Engineer: The target is an iron-sulfur cluster biosynthesis family protein from Bacillaceae: MNIYITESAETELLSRRPELTSNLLLIKFDIDGCGCVVSGVSKLIEVKEISEGEELLLCNSKCLKVAVQTQYKWAYDNTIIIEYSTTAKMFQLKSPNEMLNPRMMFVPLV

The starting design is a 71-residue minibinder: HLSPLEVYEELKPKLSPPLQELLESAAIRAIVGNPRDRRRLFDYIAKELRAVGVEDRRIDAFLAGLYRRAQ

This is the structural model for those sequences.
């Protein structure tokens, strides 16, 4: 399973949080009280380290590291994409075949 | 001849611990109740069980047991 971070997304993330060269990104599902499609509740969270039940993805970026929750790997295709839409001013989680989350929130550490 | 629920309990330990935890969590009812999430989860489970040598007939029984349990 791998992840592709677009140039637009990488630039925006590093602009907001240069610390991401030393920290990691976690794609986390927050399904509290929603009952919605699991993929549509994802958030992109800055963390200092991955925890038990989380795993790093093969990533195209030389600067950024991205992890997912192992228990939710079934919610993804084999390839997922982090995009930043400059028109919408929002991060997006995609696959080659569908939009997974058109408005994915980035949550910086502290 | 095991029922689907008996097959579910027998094969569940062959899945990764994080996935076992998800299947036993309160979230499973909502996931199985949504056709898109159910299809993705069931396809993923089938791949994992197949990778450890479980034949398709037993995988189908496992998924039927999971579906029943999530009702």
């Amino acid at each position: 399973m791998n992840i592709y971070i677009t140039e637009s997304a990488e630039t925006e993330l590093l602009s907001r949080r240069p610390e991401l060269t030393s920290n990691l990104l976690l794609i986390k599902f927050d399904i509290d009280g929603c009952g919605c499609v699991v993929s549509g509740v994802s958030k992109l969270i800055e963390v200092k380290e991955i925890s038990e039940g989380e795993e790093l993805l093969l990533c195209n970026s030389k600067c950024l590291k991205v992890a997912v929750q192992t228990q939710y790997k079934w919610a993804y295709d084999n390839t997922i994409i982090i995009e930043y839409s400059t028109t919408a001013k929002m991060f997006q989680l995609k696959s080659p075949n569908e939009m997974l989350n058109p408005r994915m929130m980035f949550v910086p550490l502290v | 001849h095991l029922s689907p629920l008996e097959v579910y309990e027998e094969l569940k330990p062959k899945l990764s611990p994080p996935l076992q935890e998800l299947l036993e969590s309160a979230a499973i009812r909502a996931i199985v109740g949504n056709p898109r999430d159910r299809r993705r989860l069931f396809d993923y489970i089938a791949k994992e069980l197949r990778a450890v040598g479980v034949e398709d007939r037993r995988i189908d029984a496992f998924l039927a047991g999971l579906y029943r349990r999530a009702q």

How does it sit?

Analyst: Binder residues Leu22, Ile31, Asp37, Arg40, Leu41 and Tyr44 surround target Trp74. Binder Arg40 also forms salt bridges with target Asp77 and Glu98. All structures and binding effects here are model predictions, and experiments might show otherwise.

Engineer: In the binder, Leu19 grazes target Gln71 and Trp74, Ile31 contacts target Val38 and Trp74, and Leu41 meets that same tryptophan. Do L19R, I31V and L41I together gain binding?

Analyst: No, they are predicted to lose binding, and no reliable pose emerges. Reshaping the hydrophobic cover around target Trp74 may contribute.

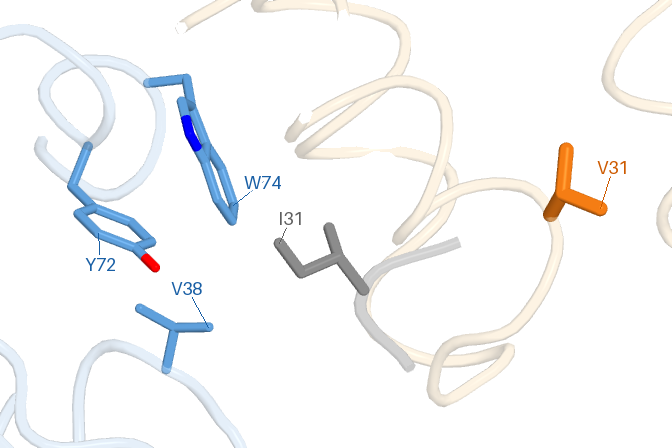
I31V overlaid on the earlier pose, with the old side chain gray, the new one orange, and target Val38, Tyr72 and Trp74 blue. Each close-up shows one of several predicted models, with close polar atoms joined by dashes; a bond that most other predictions lack is treated as absent in the text.

Engineer: Is a variant with L19S, I31L and R40F the better binder? Besides its salt bridges, binder Arg40 lies against target Trp74 and Ala75.

Analyst: No, it is predicted worse, with uncertain placement. Phenylalanine cannot pair with the target's acids, though the other mutations may matter too.

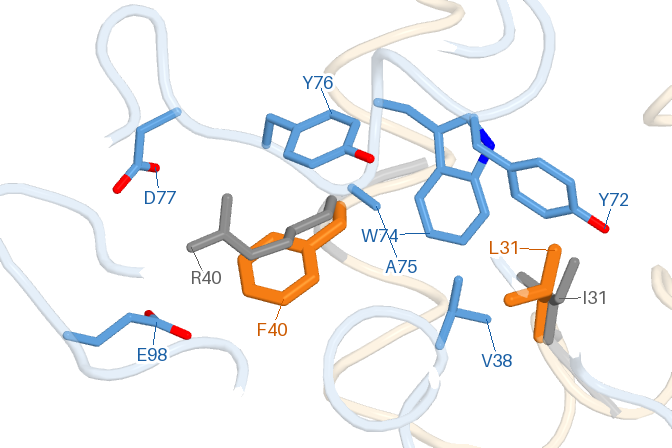
R40F and I31L overlaid on the earlier pose, near target Trp74, Asp77 and Glu98.

Engineer: Characterise L19M alone, at that light contact between binder helix 2 and target Gln71 and Trp74.

Analyst: Neutral: predicted binding is about the same, so the start remains the working design. Methionine brushes target Trp74, and binder Arg36 gains a hydrogen bond to target Ser39. A similar hydrophobic side chain seems tolerable at this edge.

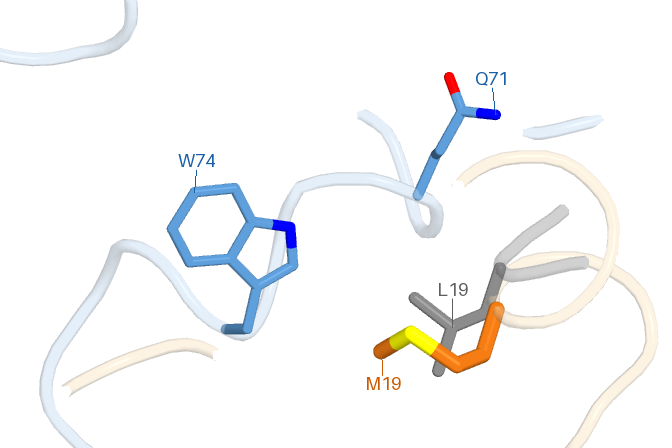
L19M beside target Gln71 and Trp74.

Engineer: Binder Pro18 rests on target Thr70 and Gln71. True or false: P18A with R40Y, replacing the salt-bridging arginine, weakens binding.

Analyst: True, predicted binding weakens, and the pose is unresolved. Losing either the charge or the proline's packing could explain it.

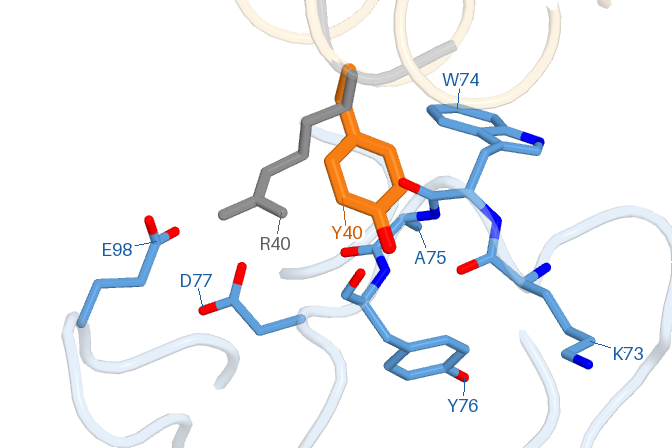
R40Y overlaid on the earlier pose, near target Trp74, Asp77 and Glu98.

Engineer: P18D replaces that proline, and A27E changes a helix 3 alanine that grazes target Ile31. Is the pair stronger or weaker?

Analyst: Weaker, as modelled, with no dependable pose. Acidic side chains may suit these uncharged contacts poorly.

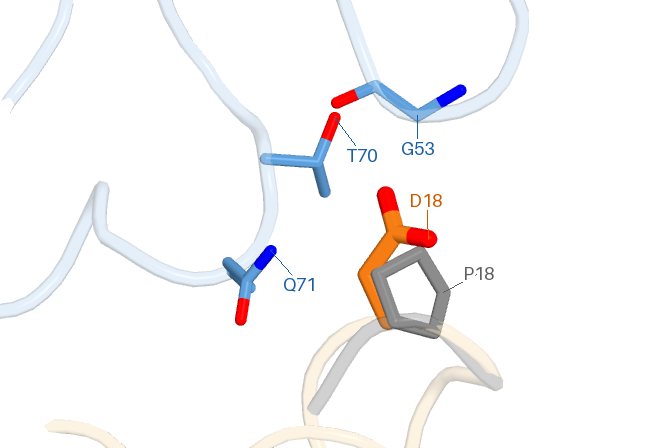
P18D overlaid on the earlier pose, near target Thr70 and Gln71.

Engineer: Binder Ala30 has no steady contact, while binder Asp37 touches target Val37, Val38 and Trp74 and hydrogen-bonds to Val38's backbone. Does A30P with D37Y keep, gain or lose binding?

Analyst: It is expected to gain, and becomes the working design. Binder Pro30 meets target Ile31, and binder Tyr37 spans target Phe29, Ile31 and Trp74. Broader hydrophobic packing probably outweighs the lost hydrogen bond, but neither mutation can take sole credit.

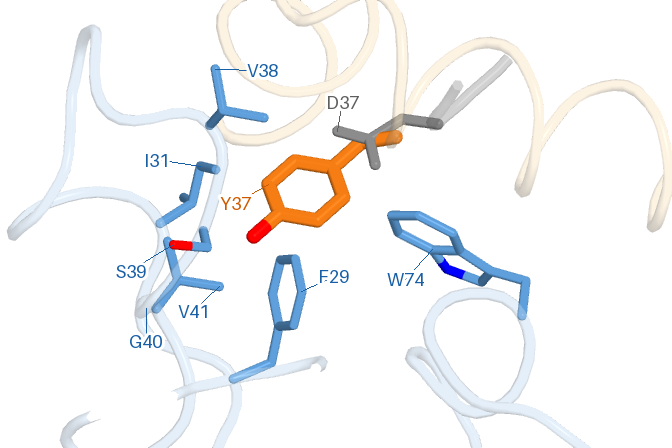
D37Y beside target Phe29, Ile31 and Trp74.

Engineer: Binder Leu22 sits against target Gln71, Tyr72 and Trp74. Binder Glu21 skims target Gln71, and binder Asn34 skims target Val37 and Val38. Do E21Y, L22F and N34P make a gain-of-binding variant?

Analyst: No, predicted binding falls sharply, without a trustworthy pose. The rings may crowd helix 2, or proline may distort the binder's loop.

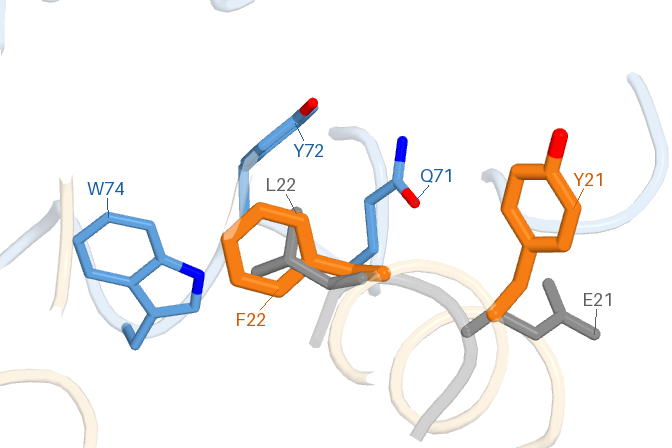
L22F and E21Y beside target Gln71, Tyr72 and Trp74.

Engineer: Tyr44, on binder helix 4, now leans on target Trp74. Is Y44I the better binder?

Analyst: No, it is predicted far worse and cannot be placed confidently. A short, branched side chain probably cannot replace the ring's broad face.

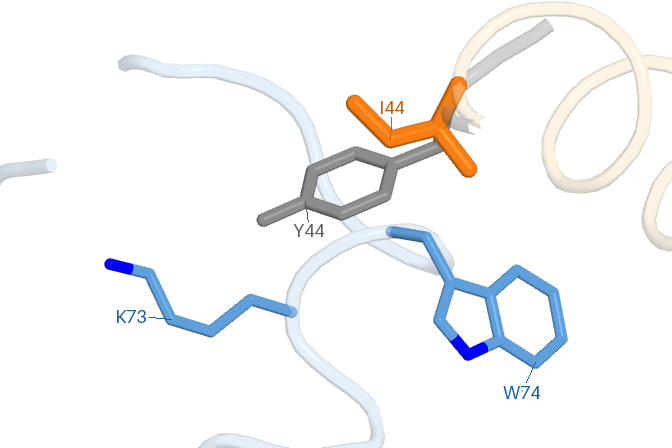
Y44I beside target Lys73 and Trp74.

Engineer: Characterise Y44W, at the same contact with target Trp74.

Analyst: Favourable: predicted binding improves, and the mutation is kept. Binder Trp44 covers target Lys73 and Trp74. Binder Ile31 also reaches target Phe29, and binder Arg40 hydrogen-bonds to the backbone of target Tyr76. Alongside Y44I, this suggests the position rewards a large aromatic surface.

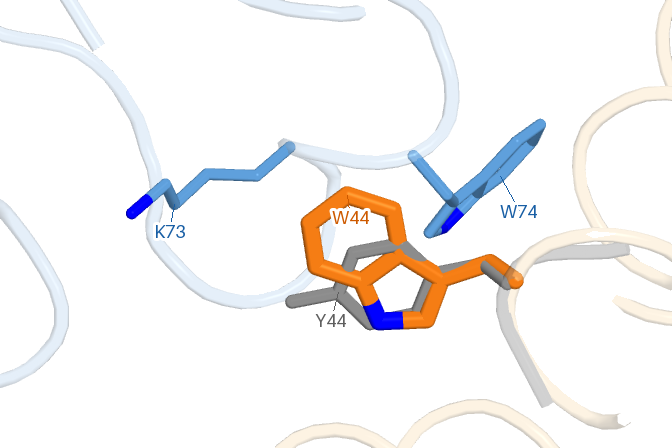
Y44W beside target Lys73 and Trp74.

Engineer: Binder Arg36 salt-bridges target Glu98 and hydrogen-bonds to target Met99's backbone. Tyr67 and Arg68, on binder helix 5, make no steady contact. True or false: R36H, Y67R and R68E together weaken binding.

Analyst: False, the variant is predicted stronger, and all three carry forward. Binder His36 only brushes target Glu98, while binder Tyr37 gains a hydrogen bond to target Gly40's backbone. That salt bridge appears dispensable, but the contacts do not clearly explain the gain.

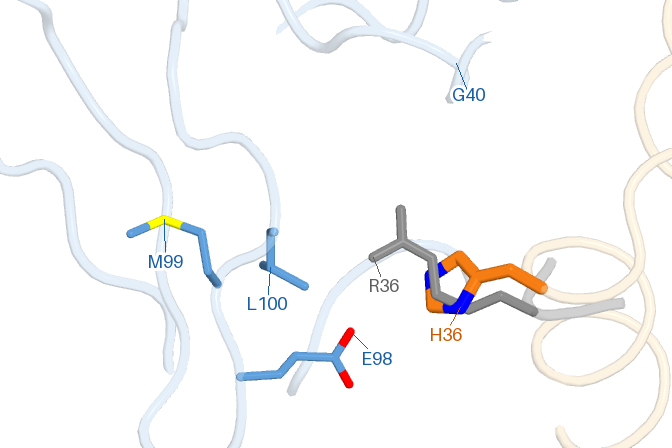
R36H beside target Gly40, Glu98 and Met99.

Engineer: Binder Pro30 touches target Ile31. Binder Tyr37 has that hydrogen bond and contacts target Phe29, Ile31, Ser39 and Trp74. Is P30A with Y37L stronger or weaker?

Analyst: Far weaker by prediction, with no settled pose. Leucine lacks tyrosine's reach and hydroxyl, which may matter, as may losing the proline.

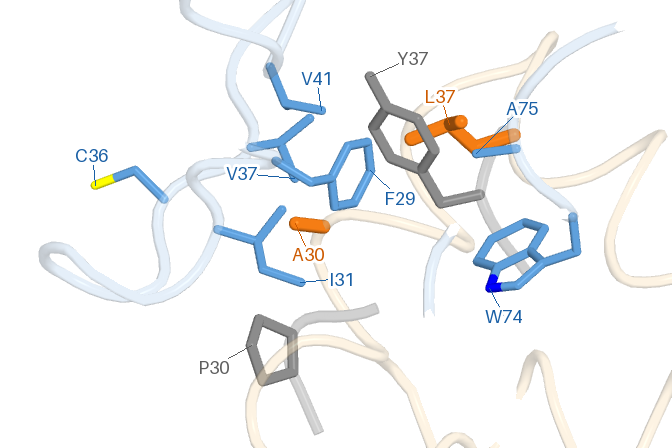
Y37L and P30A beside target Phe29, Ile31 and Trp74.

Engineer: Does N34L keep, gain or lose binding? This binder loop asparagine only skims target Val37 and Val38.

Analyst: It is expected to lose heavily, and its placement is unclear. Such light contacts do not explain that; asparagine may support the loop's shape.

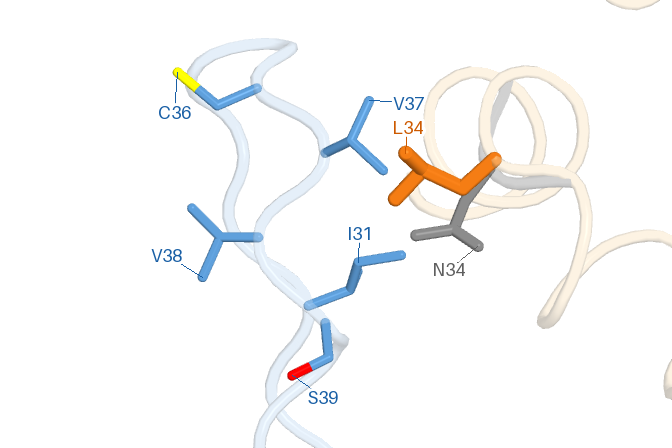
N34L overlaid on the earlier pose, near target Val37 and Val38.

Engineer: Binder Ala27 now just reaches target Tyr72. Should A27F count as a gain of binding?

Analyst: No, the computed loss is large, with no reliable pose. There is probably too little room for a ring.

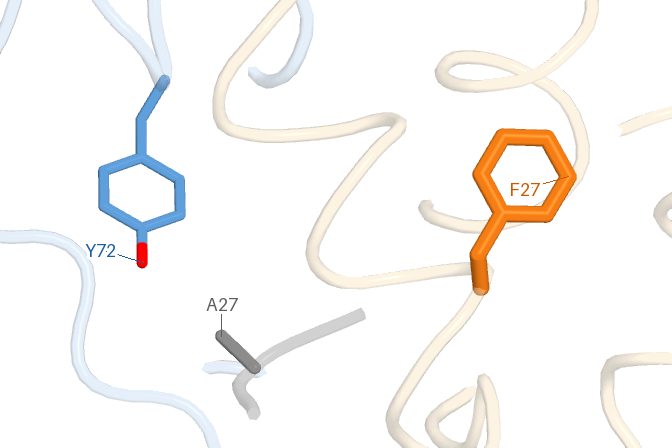
A27F overlaid on the earlier pose, near target Tyr72.

Engineer: Binder Ser3 and Asp43 lack steady contacts, and binder Leu19 grazes target Trp74. Do S3T, L19I and D43E give a better binder?

Analyst: Yes, it is predicted better and becomes the working design. Binder Ile19 brushes target Gln71 and Trp74, while the other two still lack steady contacts. Binder Leu22 loses its packing against target Gln71, and binder Tyr37 its hydrogen bond to target Gly40. The contacts leave this gain unexplained.

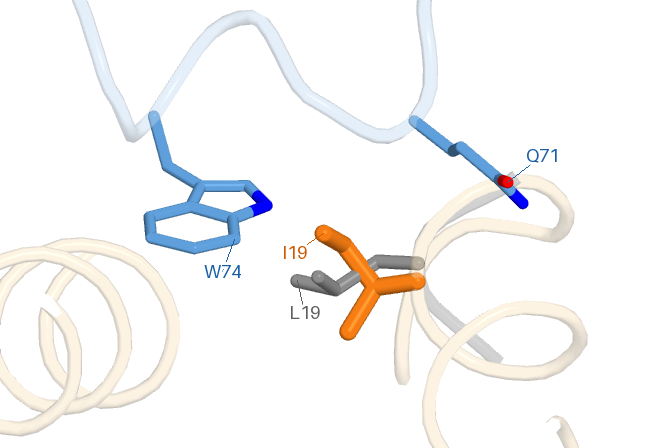
L19I beside target Gln71 and Trp74.

Engineer: Binder Leu22 contacts target Tyr72 and Trp74, binder His36 skims target Val37 and Glu98, and binder Arg40 holds its salt bridges and backbone hydrogen bond. Characterise L22W, H36Y and R40F together.

Analyst: Very unfavourable: modelled binding suffers greatly, and the pose is uncertain. Added bulk and the loss of arginine's polar contacts are both plausible causes.

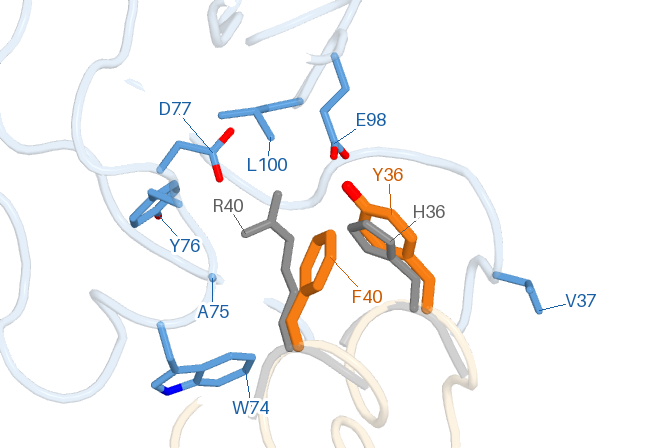
R40F and H36Y overlaid on the earlier pose, near target Trp74, Asp77 and Glu98.

Engineer: True or false: H36Y with R40W, replacing the same histidine and arginine while sparing binder Leu22, weakens binding.

Analyst: True, it is predicted much weaker, with no convincing placement. Neither ring supplies a positive charge, so target Asp77 and Glu98 probably go unpaired.

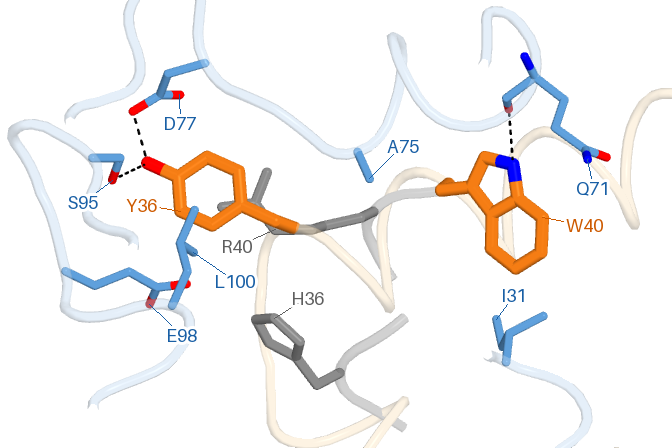
R40W and H36Y with target Ala75, Asp77 and Glu98.

Engineer: Binder Ala27 lightly touches target Ile31 and Tyr72. Is A27L stronger or weaker than the working design?

Analyst: Much weaker, as computed, and the pose is unresolved. As with phenylalanine, size is the likely problem.

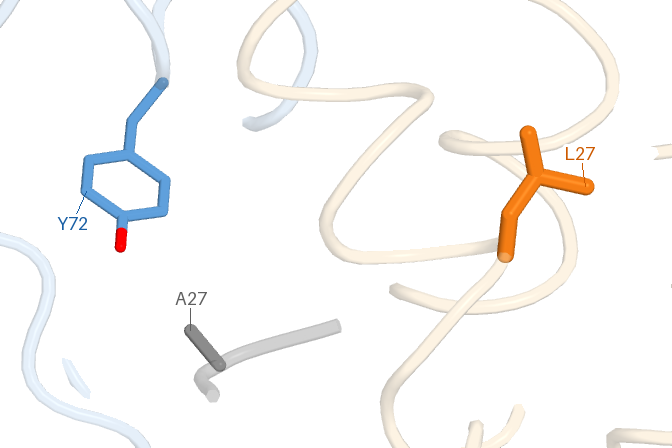
A27L overlaid on the earlier pose, near target Tyr72.

Engineer: Binder Pro30 meets target Ile31, and binder Tyr37 contacts target Phe29, Ile31, Val41 and Trp74. Does P30A with Y37N keep, gain or lose binding?

Analyst: It is expected to lose. Binder Ala30 only grazes target Ile31, Gly35, Val37 and Val38, and binder Asn37 retains just target Trp74. Binder Leu22 regains target Gln71, but binder Ile31 loses target Phe29. The smaller hydrophobic patch probably accounts for the loss.

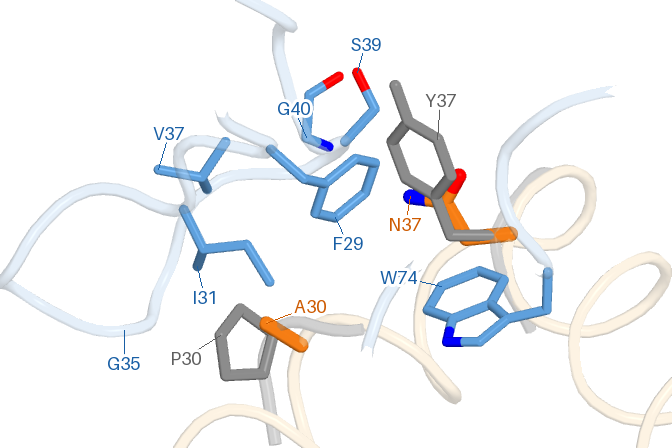
Y37N and P30A beside target Phe29, Ile31 and Trp74.

Engineer: Which design is best overall?

Analyst: The one carrying S3T, L19I, A30P, R36H, D37Y, D43E, Y44W, Y67R and R68E. It has a confidently modelled interface and is predicted to bind far better than the start: HLTPLEVYEELKPKLSPPIQELLESAAIRPIVGNPHYRRRLFEWIAKELRAVGVEDRRIDAFLAGLRERAQ

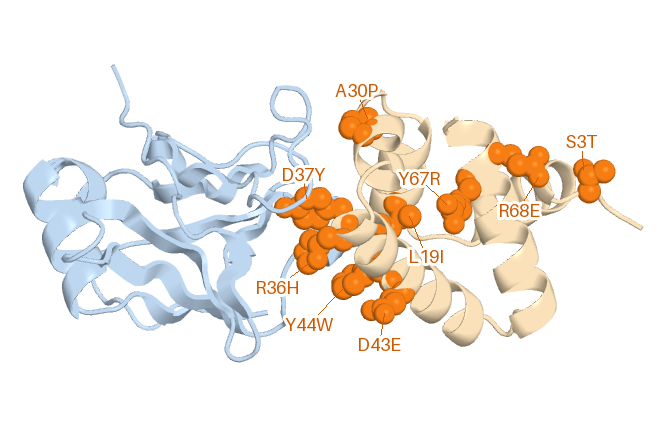
The final complex, with the target pale blue, the binder pale orange and side chains that differ from the start as orange spheres.

Engineer: What does this target want from a binder?

Analyst: The predictions favour enclosing target Trp74 with the binder's aliphatic Leu22, Ile31 and Leu41 and a large aromatic at 44, preferably tryptophan. Binder Pro30 and Tyr37 together extend that packing across target Phe29, Ile31 and Val41, while binder Pro18 rests on target Thr70 and Gln71. They also favour binder Arg40, facing target Asp77 and Glu98. Every variant with an aromatic there is predicted worse, although each carries other mutations. Avoid enlarging binder Ala27, putting leucine or proline in place of binder Asn34, or trading the rings at binder positions 37 and 44 for smaller side chains.